The target was a bacterial TfoX C-terminal domain-containing protein, with this sequence: METVVGNKKQEIKISELGGIANKMFPGVDLKFFKGAFRLGIRSVLNRSGMKDWGEVAAQPAEIRRKFFHSALEASVPHLHKIGLTEDEAEKLISVLKIRNEKYLKQ

The starting binder was a 117-residue nanobody: DVQLVESGGGVVQPGGSLRLSCVASGYSVSSLSVGWYRQAPGKEREKVAHILESGFTYYADSAKGRFTISRDESKNTVYLQMNSLRPEDTAAYYCRAYNYYRIEPYWGQGTLVTVSS

The two are predicted to dock like this:
């Protein structure tokens, strides 16, 4: 199970992100949302040269925030492939970014 | 409010180049997800290129290797550099910005690109 690291008080799991997505767009199976997010995370790790989320977790909070939001954005092409329109993907990413901002301020 | 103004369209021969500009006002381009779209007469609007808030870029298959999207924060502008233009690239080109934090899309009025001999 992959974890998307936020601040030390809260972590967002791939299954939690998928669950939010599936509730917003129930016509797409949870499995496909989780897959799209995993591909987005991999893309950011590859571009950054970081090996895994353990290396992300060692970063300052602002850097962890940027990695998480970048991973959400890198998921957009994969969300399109599983059937979300551009507007739907944008709305989903917005909800997830706003949710993460709340946790970072705590 | 975000306002977007496209420019740089025109008539060019096949194989030529054009650079489109999308100037934003009311919000920083570094905080927007910005895409270029095109619509030929009688066709559906299609995405050509996109630069995300993070700076990640992606392109439609028809644009890969020929078009480059970039942004210049000092001028609050997003560019589409179009090289090796073909007649099938003829379309109205639109800039679209999305603000993830306000959950709002914005469209420009478009700029016309014609590729013909």
């Amino acid at each position: 199970m992959e974890t998307v690291v936020g601040n030390k008080k809260q972590e967002i799991k791939i299954s939690e992100l998928g669950g939010i997505a599936n509730k917003m767009f129930p016509g797409v199976d949870l499995k496909f949302f989780k897959g799209a997010f995993r591909l987005g995370i991999r893309s950011v790790l590859n571009r950054s040269g970081m090996k895994d989320w353990g290396e992300v977790a060692a970063q300052p909070a602002e850097i962890r925030r940027k990695f998480f939001h970048s991973a959400l954005e890198a998921s957009v092409p994969h969300l399109h492939k599983i059937g979300l329109t551009e507007d739907e993907a944008e709305k989903l990413i917005s909800v997830l970014k706003i949710r993460n901002e709340k946790y970072l301020k705590q | 409010d975000v306002q977007l103004v496209e420019s740089g369209g025109g008539v060019v021969q096949p194989g030529g180049s054009l650079r489109l500009s999308c100037v934003a006002s009311g919000y920083s381009v570094s905080s927007l997800s910005v895409g270029w779209y095109r619509q030929a007469p009688g066709k559906e609007r299609e995405k050509v290129a996109h630069i995300l808030e993070s700076g990640f870029t992606y392109y439609a298959d028809s644009a890969k290797g020929r078009f480059t999207i970039s942004r210049d924060e000092s001028k609050n502008t997003v560019y589409l550099q179009m090289n090796s233009l073909r007649p099938e690239d003829t379309a109205a080109y639109y800039c679209r910005a999305y603000n993830y934090y306000r959950i709002e899309p914005y469209w420009g009025q478009g700029t016309l690109v014609t590729v013909s001999s």

The site was a helical surface rich in charged side chains. At the start, the binder's CDR2 lay against target V44, R47, S70 and E73, its CDR3 reached R65, H69 and the stretch from E90 to I98, and its framework residues Y37 and K47 met target E86. Numbering runs sequentially along each chain and follows no antibody scheme.

All structures were computed, and every statement about binding rests on a prediction for the modelled interface, not on a measurement. Each mutant was made from and compared with the reference, the best design up to that point.

## Mutant 1: positions 33, 56 and 101

S33->R, F56->Y and Y101->R together underperformed the starting design by a wide margin in silico. Binder S33 in CDR1 had made no steady contact, F56 in CDR2 had rested against target V44, R47 and S70, and Y101 in CDR3 had hydrogen-bonded to target R65 and H69. The mutant could not be placed reliably, so no single substitution could be blamed.

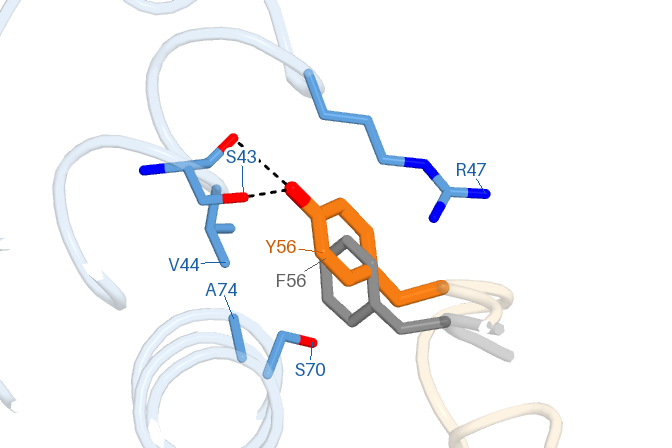
Binder F56->Y near target V44, R47 and S70, with the old side chain in gray, the new one in orange and target residues in blue. Here and below, any dashes link polar atoms that lie close in one sampled model; the text follows the consensus of the predictions, so the two can differ.

## Mutant 2: positions 52, 56 and 101

The combination of L52->F, F56->Y and Y101->N was expected to reduce affinity sharply. Binder L52 in CDR2 had touched target E73. A phenyl ring there may have been too bulky, and asparagine may have been too short to reach the target partners of Y101, but without a dependable model these remained guesses.

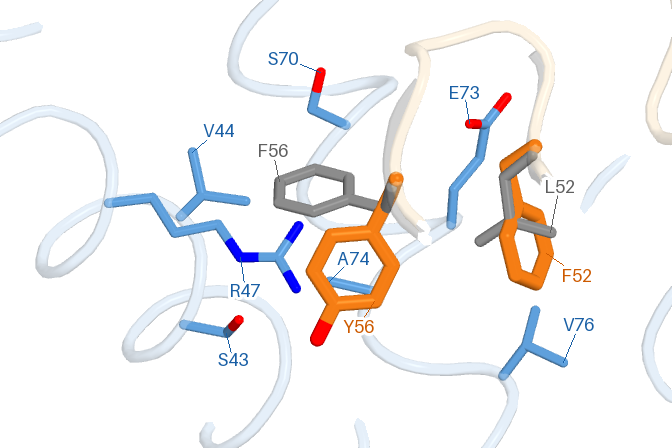
Binder L52->F and F56->Y, laid onto the reference pose, near target V44, R47, S70 and E73.

## Mutant 3: positions 56, 96 and 98

With F56->L, R96->K and Y98->D, the mutant greatly underperformed in silico. In CDR3, binder R96 had formed a salt bridge with target E90, while Y98 lay against E90 and hydrogen-bonded to target S94. No trustworthy pose emerged. Aspartate beside E90 could have been repelled, although the lost ring at 56 and the altered cation at 96 were also candidates.

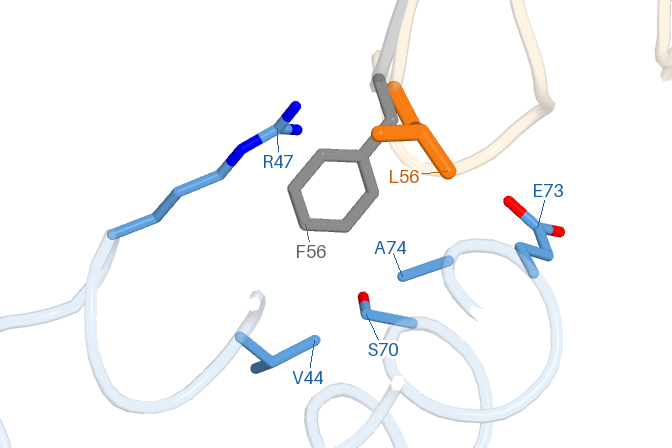
Binder F56->L, superimposed on the reference pose, with target V44, R47, S70, E73 and A74.

## Mutant 4: positions 52, 101 and 105

L52->S, Y101->R and P105->Y were expected to enhance affinity greatly. Binder R101 traded the tyrosine's hydrogen bonds to target R65 and H69 for a salt bridge with target E101, despite lying near the like charge of R65. Binder S52 still touched target E73, and position 105 in CDR3 had no steady contact before or after.

The pose also shifted. Binder H50 gained a hydrogen bond to target E73, and binder E53 exchanged its backbone bond to E73 for a hydrogen bond to H69. Binder F56 moved off target V44 and onto E73, while Y100 left target E90. The new salt bridge and the room freed by serine were plausible contributors, but neither was isolated, and Y101->R had also been part of mutant 1. All three substitutions were carried forward in the new reference.

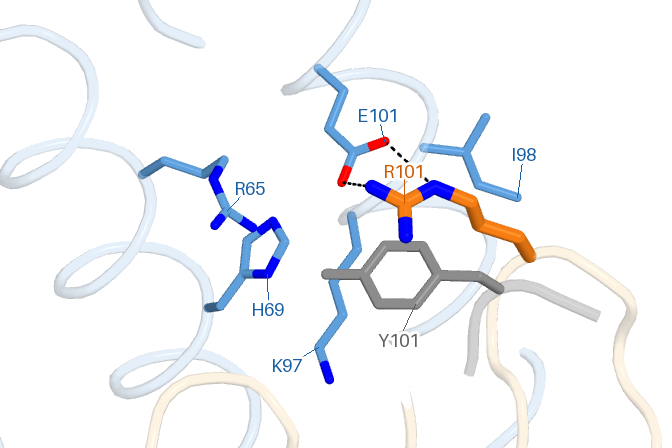
Binder Y101->R among target R65, H69, K97, I98 and E101.

## Mutant 5: position 56

F56->H fell far short of the reference in silico. The binder's phenyl ring had covered target R47, S70, E73 and A74, and the histidine mutant had no reliable placement. A smaller, more polar ring probably made a poorer cover for alanine and the aliphatic stems of the charged residues.

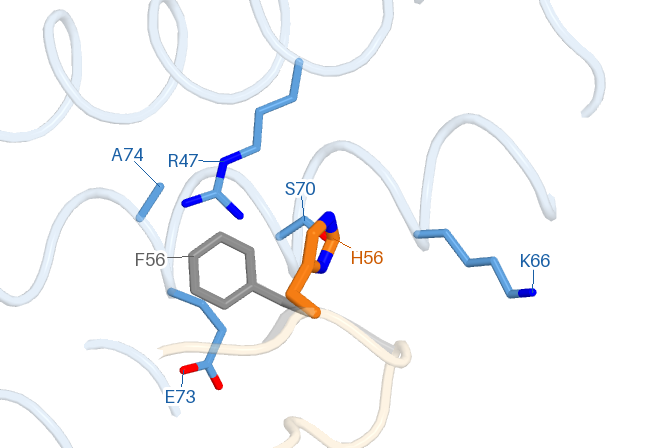
Binder F56->H, overlaid on the reference pose, near target R47, S70, E73 and A74.

## Mutant 6: position 100

A large reduction in affinity was expected from Y100->D. Binder Y100 in CDR3 had nestled among target H69, S94, K97, I98 and E101, and hydrogen-bonded to E101. The aspartate mutant yielded no credible complex. Loss of the ring's broad surface was a likely cause, perhaps worsened by an acid near target E101.

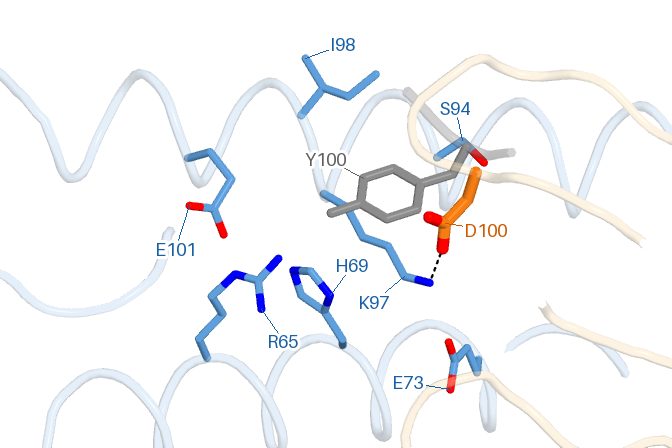
Binder Y100->D with target H69, S94, K97, I98 and E101.

## Mutant 7: position 100

Y100->S underperformed heavily in silico. Serine made only a backbone hydrogen bond to target S94, giving up the tyrosine's packing and its bond to target E101. CDR2 contacts rearranged too: binder S52 and S54 gained hydrogen bonds, but H50 lost its bond to target E73 and E53 its bond to H69. Since serine is neutral, the aspartate result probably reflected more than charge.

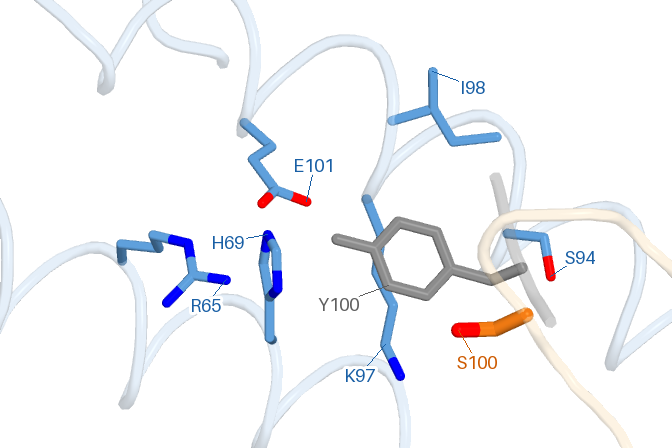
Binder Y100->S beside target H69, S94, K97, I98 and E101.

## Mutant 8: positions 50, 52 and 98

Together, H50->R, S52->N and Y98->T were expected to reduce affinity. In CDR2, binder R50 replaced a hydrogen bond to target E73 with salt bridges to E73 and E90, and N52 added a hydrogen bond to target S70. Binder T98 hydrogen-bonded to E90 but lacked the tyrosine's packing there and its bond to target S94. Binder S54 also lost its bond to S70, and F56 slid from E73 toward V44. The added polar contacts apparently did not make up for these losses, though no substitution was isolated.

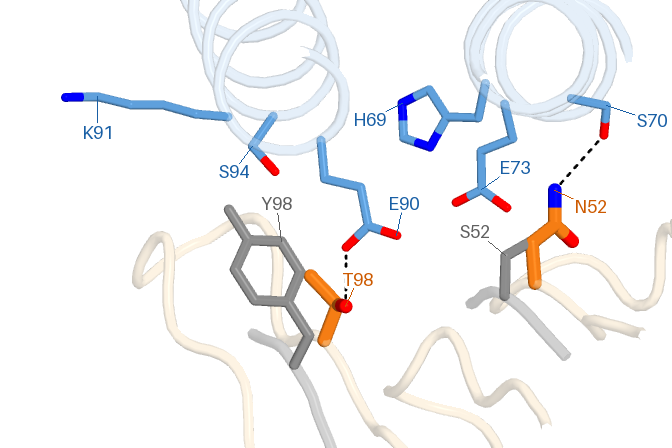
Binder Y98->T and S52->N near target S70, E73, E90 and S94.

## Mutant 9: positions 57, 96 and 98

The mutant carrying T57->W, R96->Y and Y98->T greatly underperformed in silico. Binder T57 in CDR2 had only grazed target R47, whereas R96 and Y98 had both engaged target E90. The complex could not be modelled with confidence. Removing both a countercharge and a ring from E90 may have been costly, but the bulky tryptophan could also have interfered.

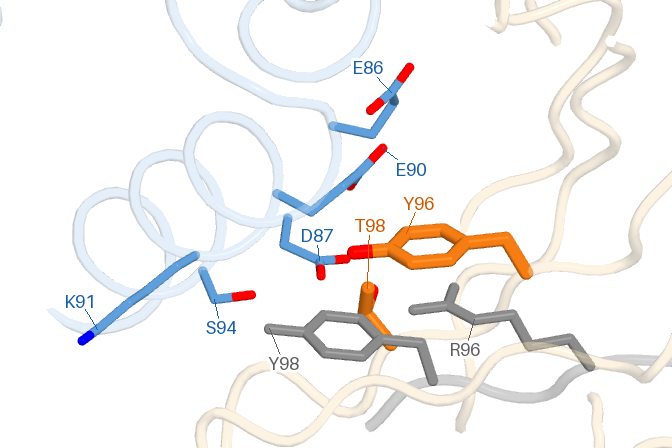
Binder Y98->T and R96->Y near target E86, E90, K91 and S94.

## Mutant 10: position 100

For Y100->V, a steep drop in affinity was expected. No convincing pose was found. Valine is hydrophobic, but it is short and branched, with no hydroxyl to offer target E101. Taken with aspartate and serine, it suggested that spanning the space between target H69 and I98 needed the tyrosine's size and shape.

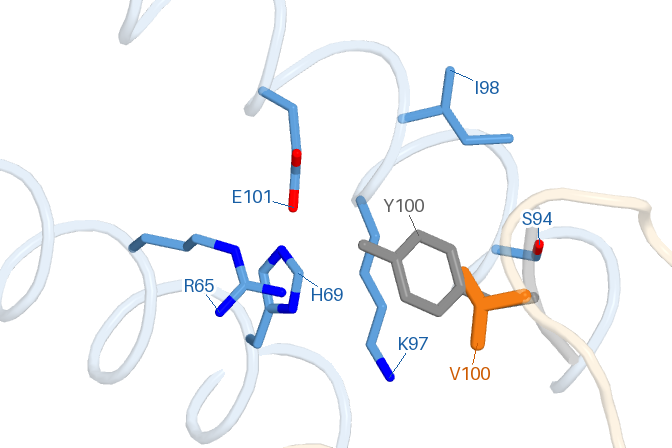
Binder Y100->V among target H69, S94, K97, I98 and E101.

## Mutant 11: position 56

F56->M also underperformed the reference by a wide margin in silico. Methionine still touched target S70, E73 and A74, but no longer R47. Binder S52 and S54 formed hydrogen bonds to target E73, while H50 lost its bond to E73 and E53 its bond to H69. A flexible chain seemed less able than a broad ring to cover R47 and hold CDR2 in place.

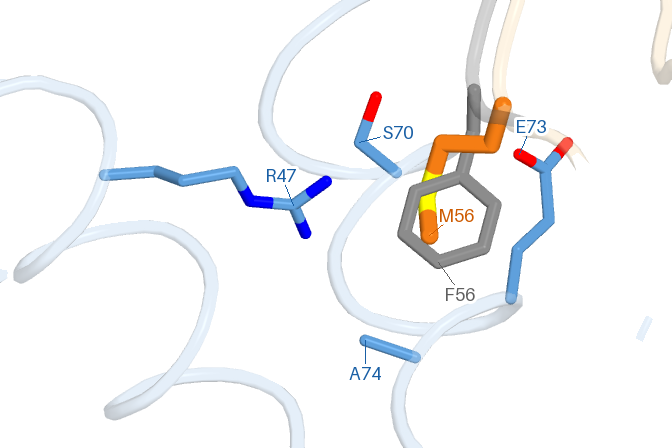
Binder F56->M with target R47, S70, E73 and A74.

## Mutant 12: position 54

S54->Y was expected to reduce affinity severely. Binder S54 in CDR2 had sat against target K66 and H69 and hydrogen-bonded to S70. The mutant's placement was uncertain, but so close to the helix there was probably little room for a tyrosine, whose hydroxyl lies much farther from the backbone.

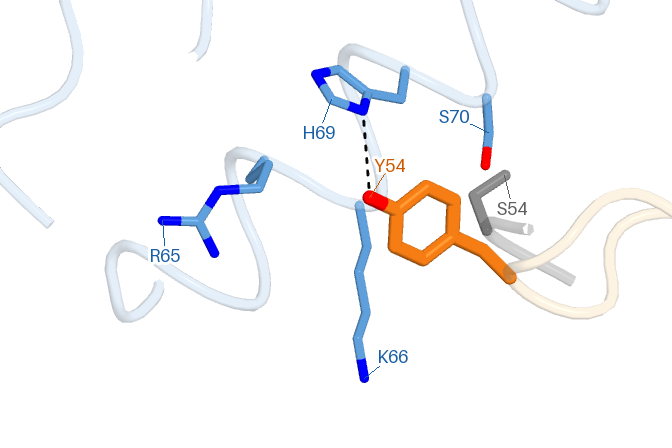
Binder S54->Y beside target R65, K66, H69 and S70.

## Mutant 13: positions 52, 53 and 54

In silico, S52->A, E53->R and S54->T together underperformed badly. Binder E53 in CDR2 had formed a salt bridge with target K97 and a hydrogen bond with H69, despite the nearby negative charge of target E73. No dependable pose remained. Arginine would have faced K97 with a like charge, though changing the flanking serines may have mattered too.

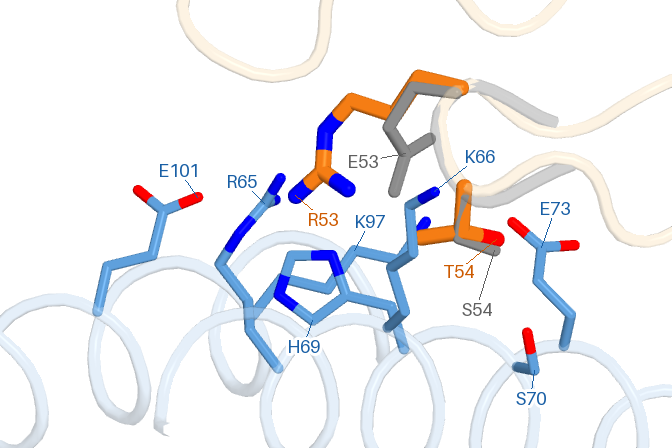
Binder E53->R and S54->T, laid onto the reference pose, near target K66, H69, S70, E73 and K97.

## Mutant 14: position 56

Much weaker binding was expected for F56->G. The mutant could not be positioned reliably. Glycine left no side chain to cover target R47, S70, E73 and A74, and may also have loosened the loop, consistent with the histidine and methionine results.

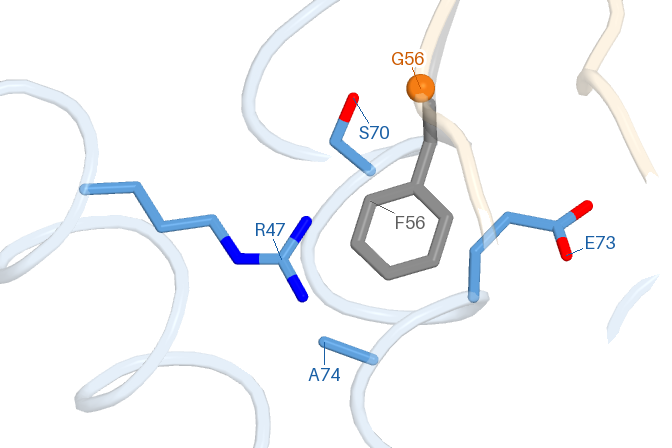
Binder F56->G, superimposed on the reference pose, with target R47, S70, E73 and A74.

## Mutant 15: position 53

E53->W greatly underperformed in silico and gave no trustworthy model. Tryptophan removed the binder's acid from beside target E73, but also gave up the salt bridge to target K97 and added bulk near H69. This suggested that glutamate's fit and pairing outweighed the nearby repulsion.

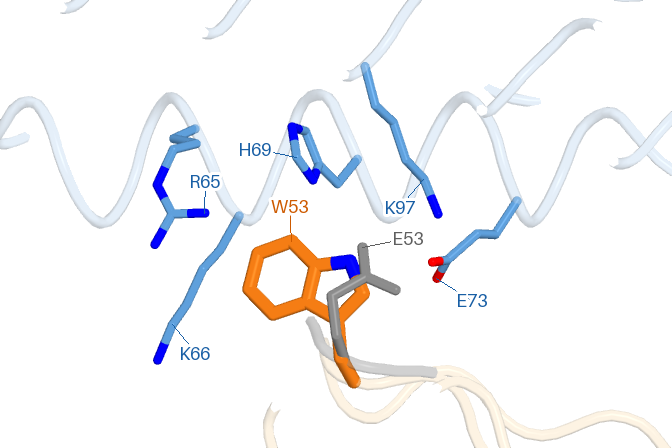
Binder E53->W among target K66, H69, E73 and K97.

## Mutant 16: position 56

On its own, F56->Y was expected to enhance affinity. Tyrosine kept the ring's contacts with target R47, S70, E73 and A74 and added a hydrogen bond to R47. The backbone of binder T57 also gained a hydrogen bond to R47. Unlike histidine, methionine or glycine, tyrosine preserved the six-membered ring, which probably let the new bonds come at little cost.

This mutant became the reference. The same substitution had appeared in mutants 1 and 2, so their outcomes likely came from the accompanying changes or the earlier background.

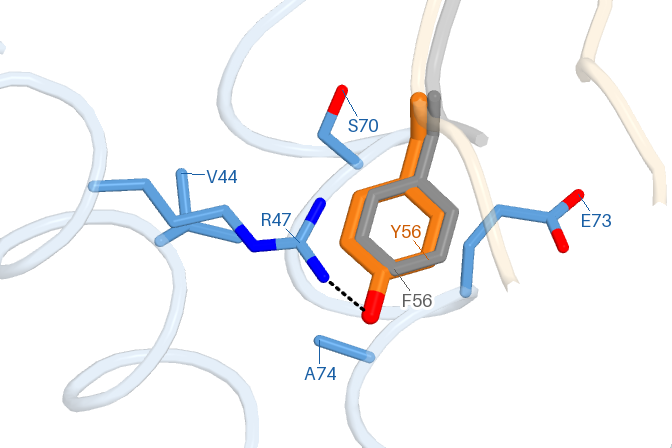
Binder F56->Y with target V44, R47, S70, E73 and A74.

## Mutant 17: positions 53, 100 and 101

E53->P, Y100->R and R101->E were expected to reduce affinity drastically. The mutant had no reliable pose. Proline removed the binder's countercharge to target K97, arginine replaced the well-packed ring at 100, and glutamate put an acid where the binder had paired with target E101. Any of these could have contributed.

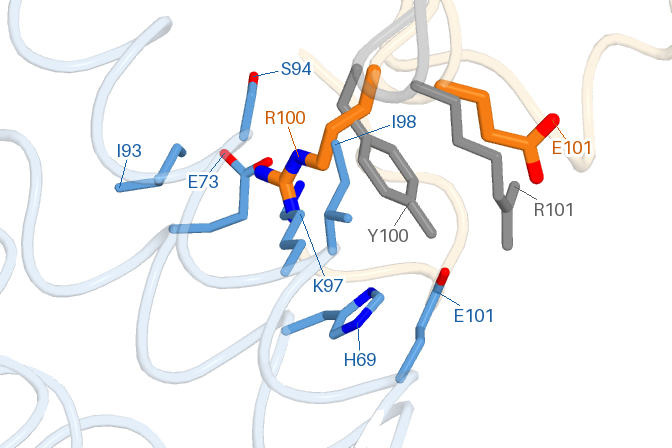
Binder Y100->R and R101->E, overlaid on the reference pose, near target H69, K97, I98 and E101.

## The resulting design

Mutant 16 was the best overall, carrying L52->S, F56->Y, Y101->R and P105->Y. It greatly outperformed the starting design in silico, and its interface was predicted with confidence.

Its sequence was: DVQLVESGGGVVQPGGSLRLSCVASGYSVSSLSVGWYRQAPGKEREKVAHISESGYTYYADSAKGRFTISRDESKNTVYLQMNSLRPEDTAAYYCRAYNYRRIEYYWGQGTLVTVSS

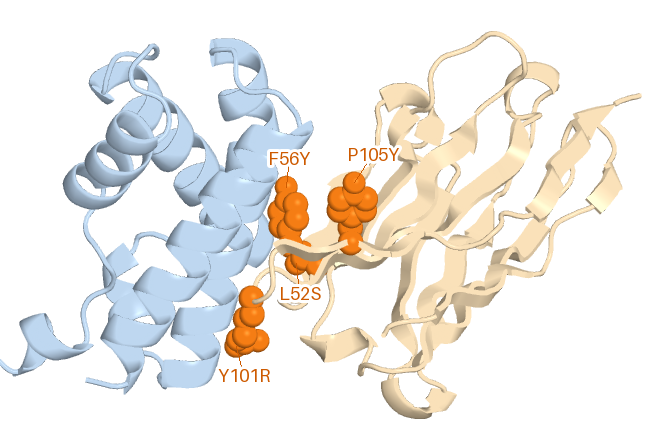
The whole final complex, with the target in pale blue, the binder in pale orange and side chains that differ from the start as orange spheres.

## What the target favored

The predictions favored aromatic rings at binder positions 56 and 100. At 56, tyrosine did best, covering target R47, S70, E73 and A74 while hydrogen-bonding to R47. At 100, tyrosine lay among target H69, S94, K97 and I98 and bonded to E101. Smaller or non-aromatic replacements fared far worse at both.

Around these rings, the favored design matched charges: binder E53 with target K97, R96 with E90, R101 with E101 and framework K47 with E86. Binder Y37, H50 and Y98 hydrogen-bonded to target E86, E73 and S94, respectively, and small serines sat at 52 and 54. Single substitutions supported keeping E53 and S54, whereas positions 50, 52, 96, 98 and 101 were changed only in combinations, and 37 and 47 not at all.

The predictions argued against bulk at 53 or 54 and, less directly, against reversing paired charges or trading ring packing for extra polar contacts.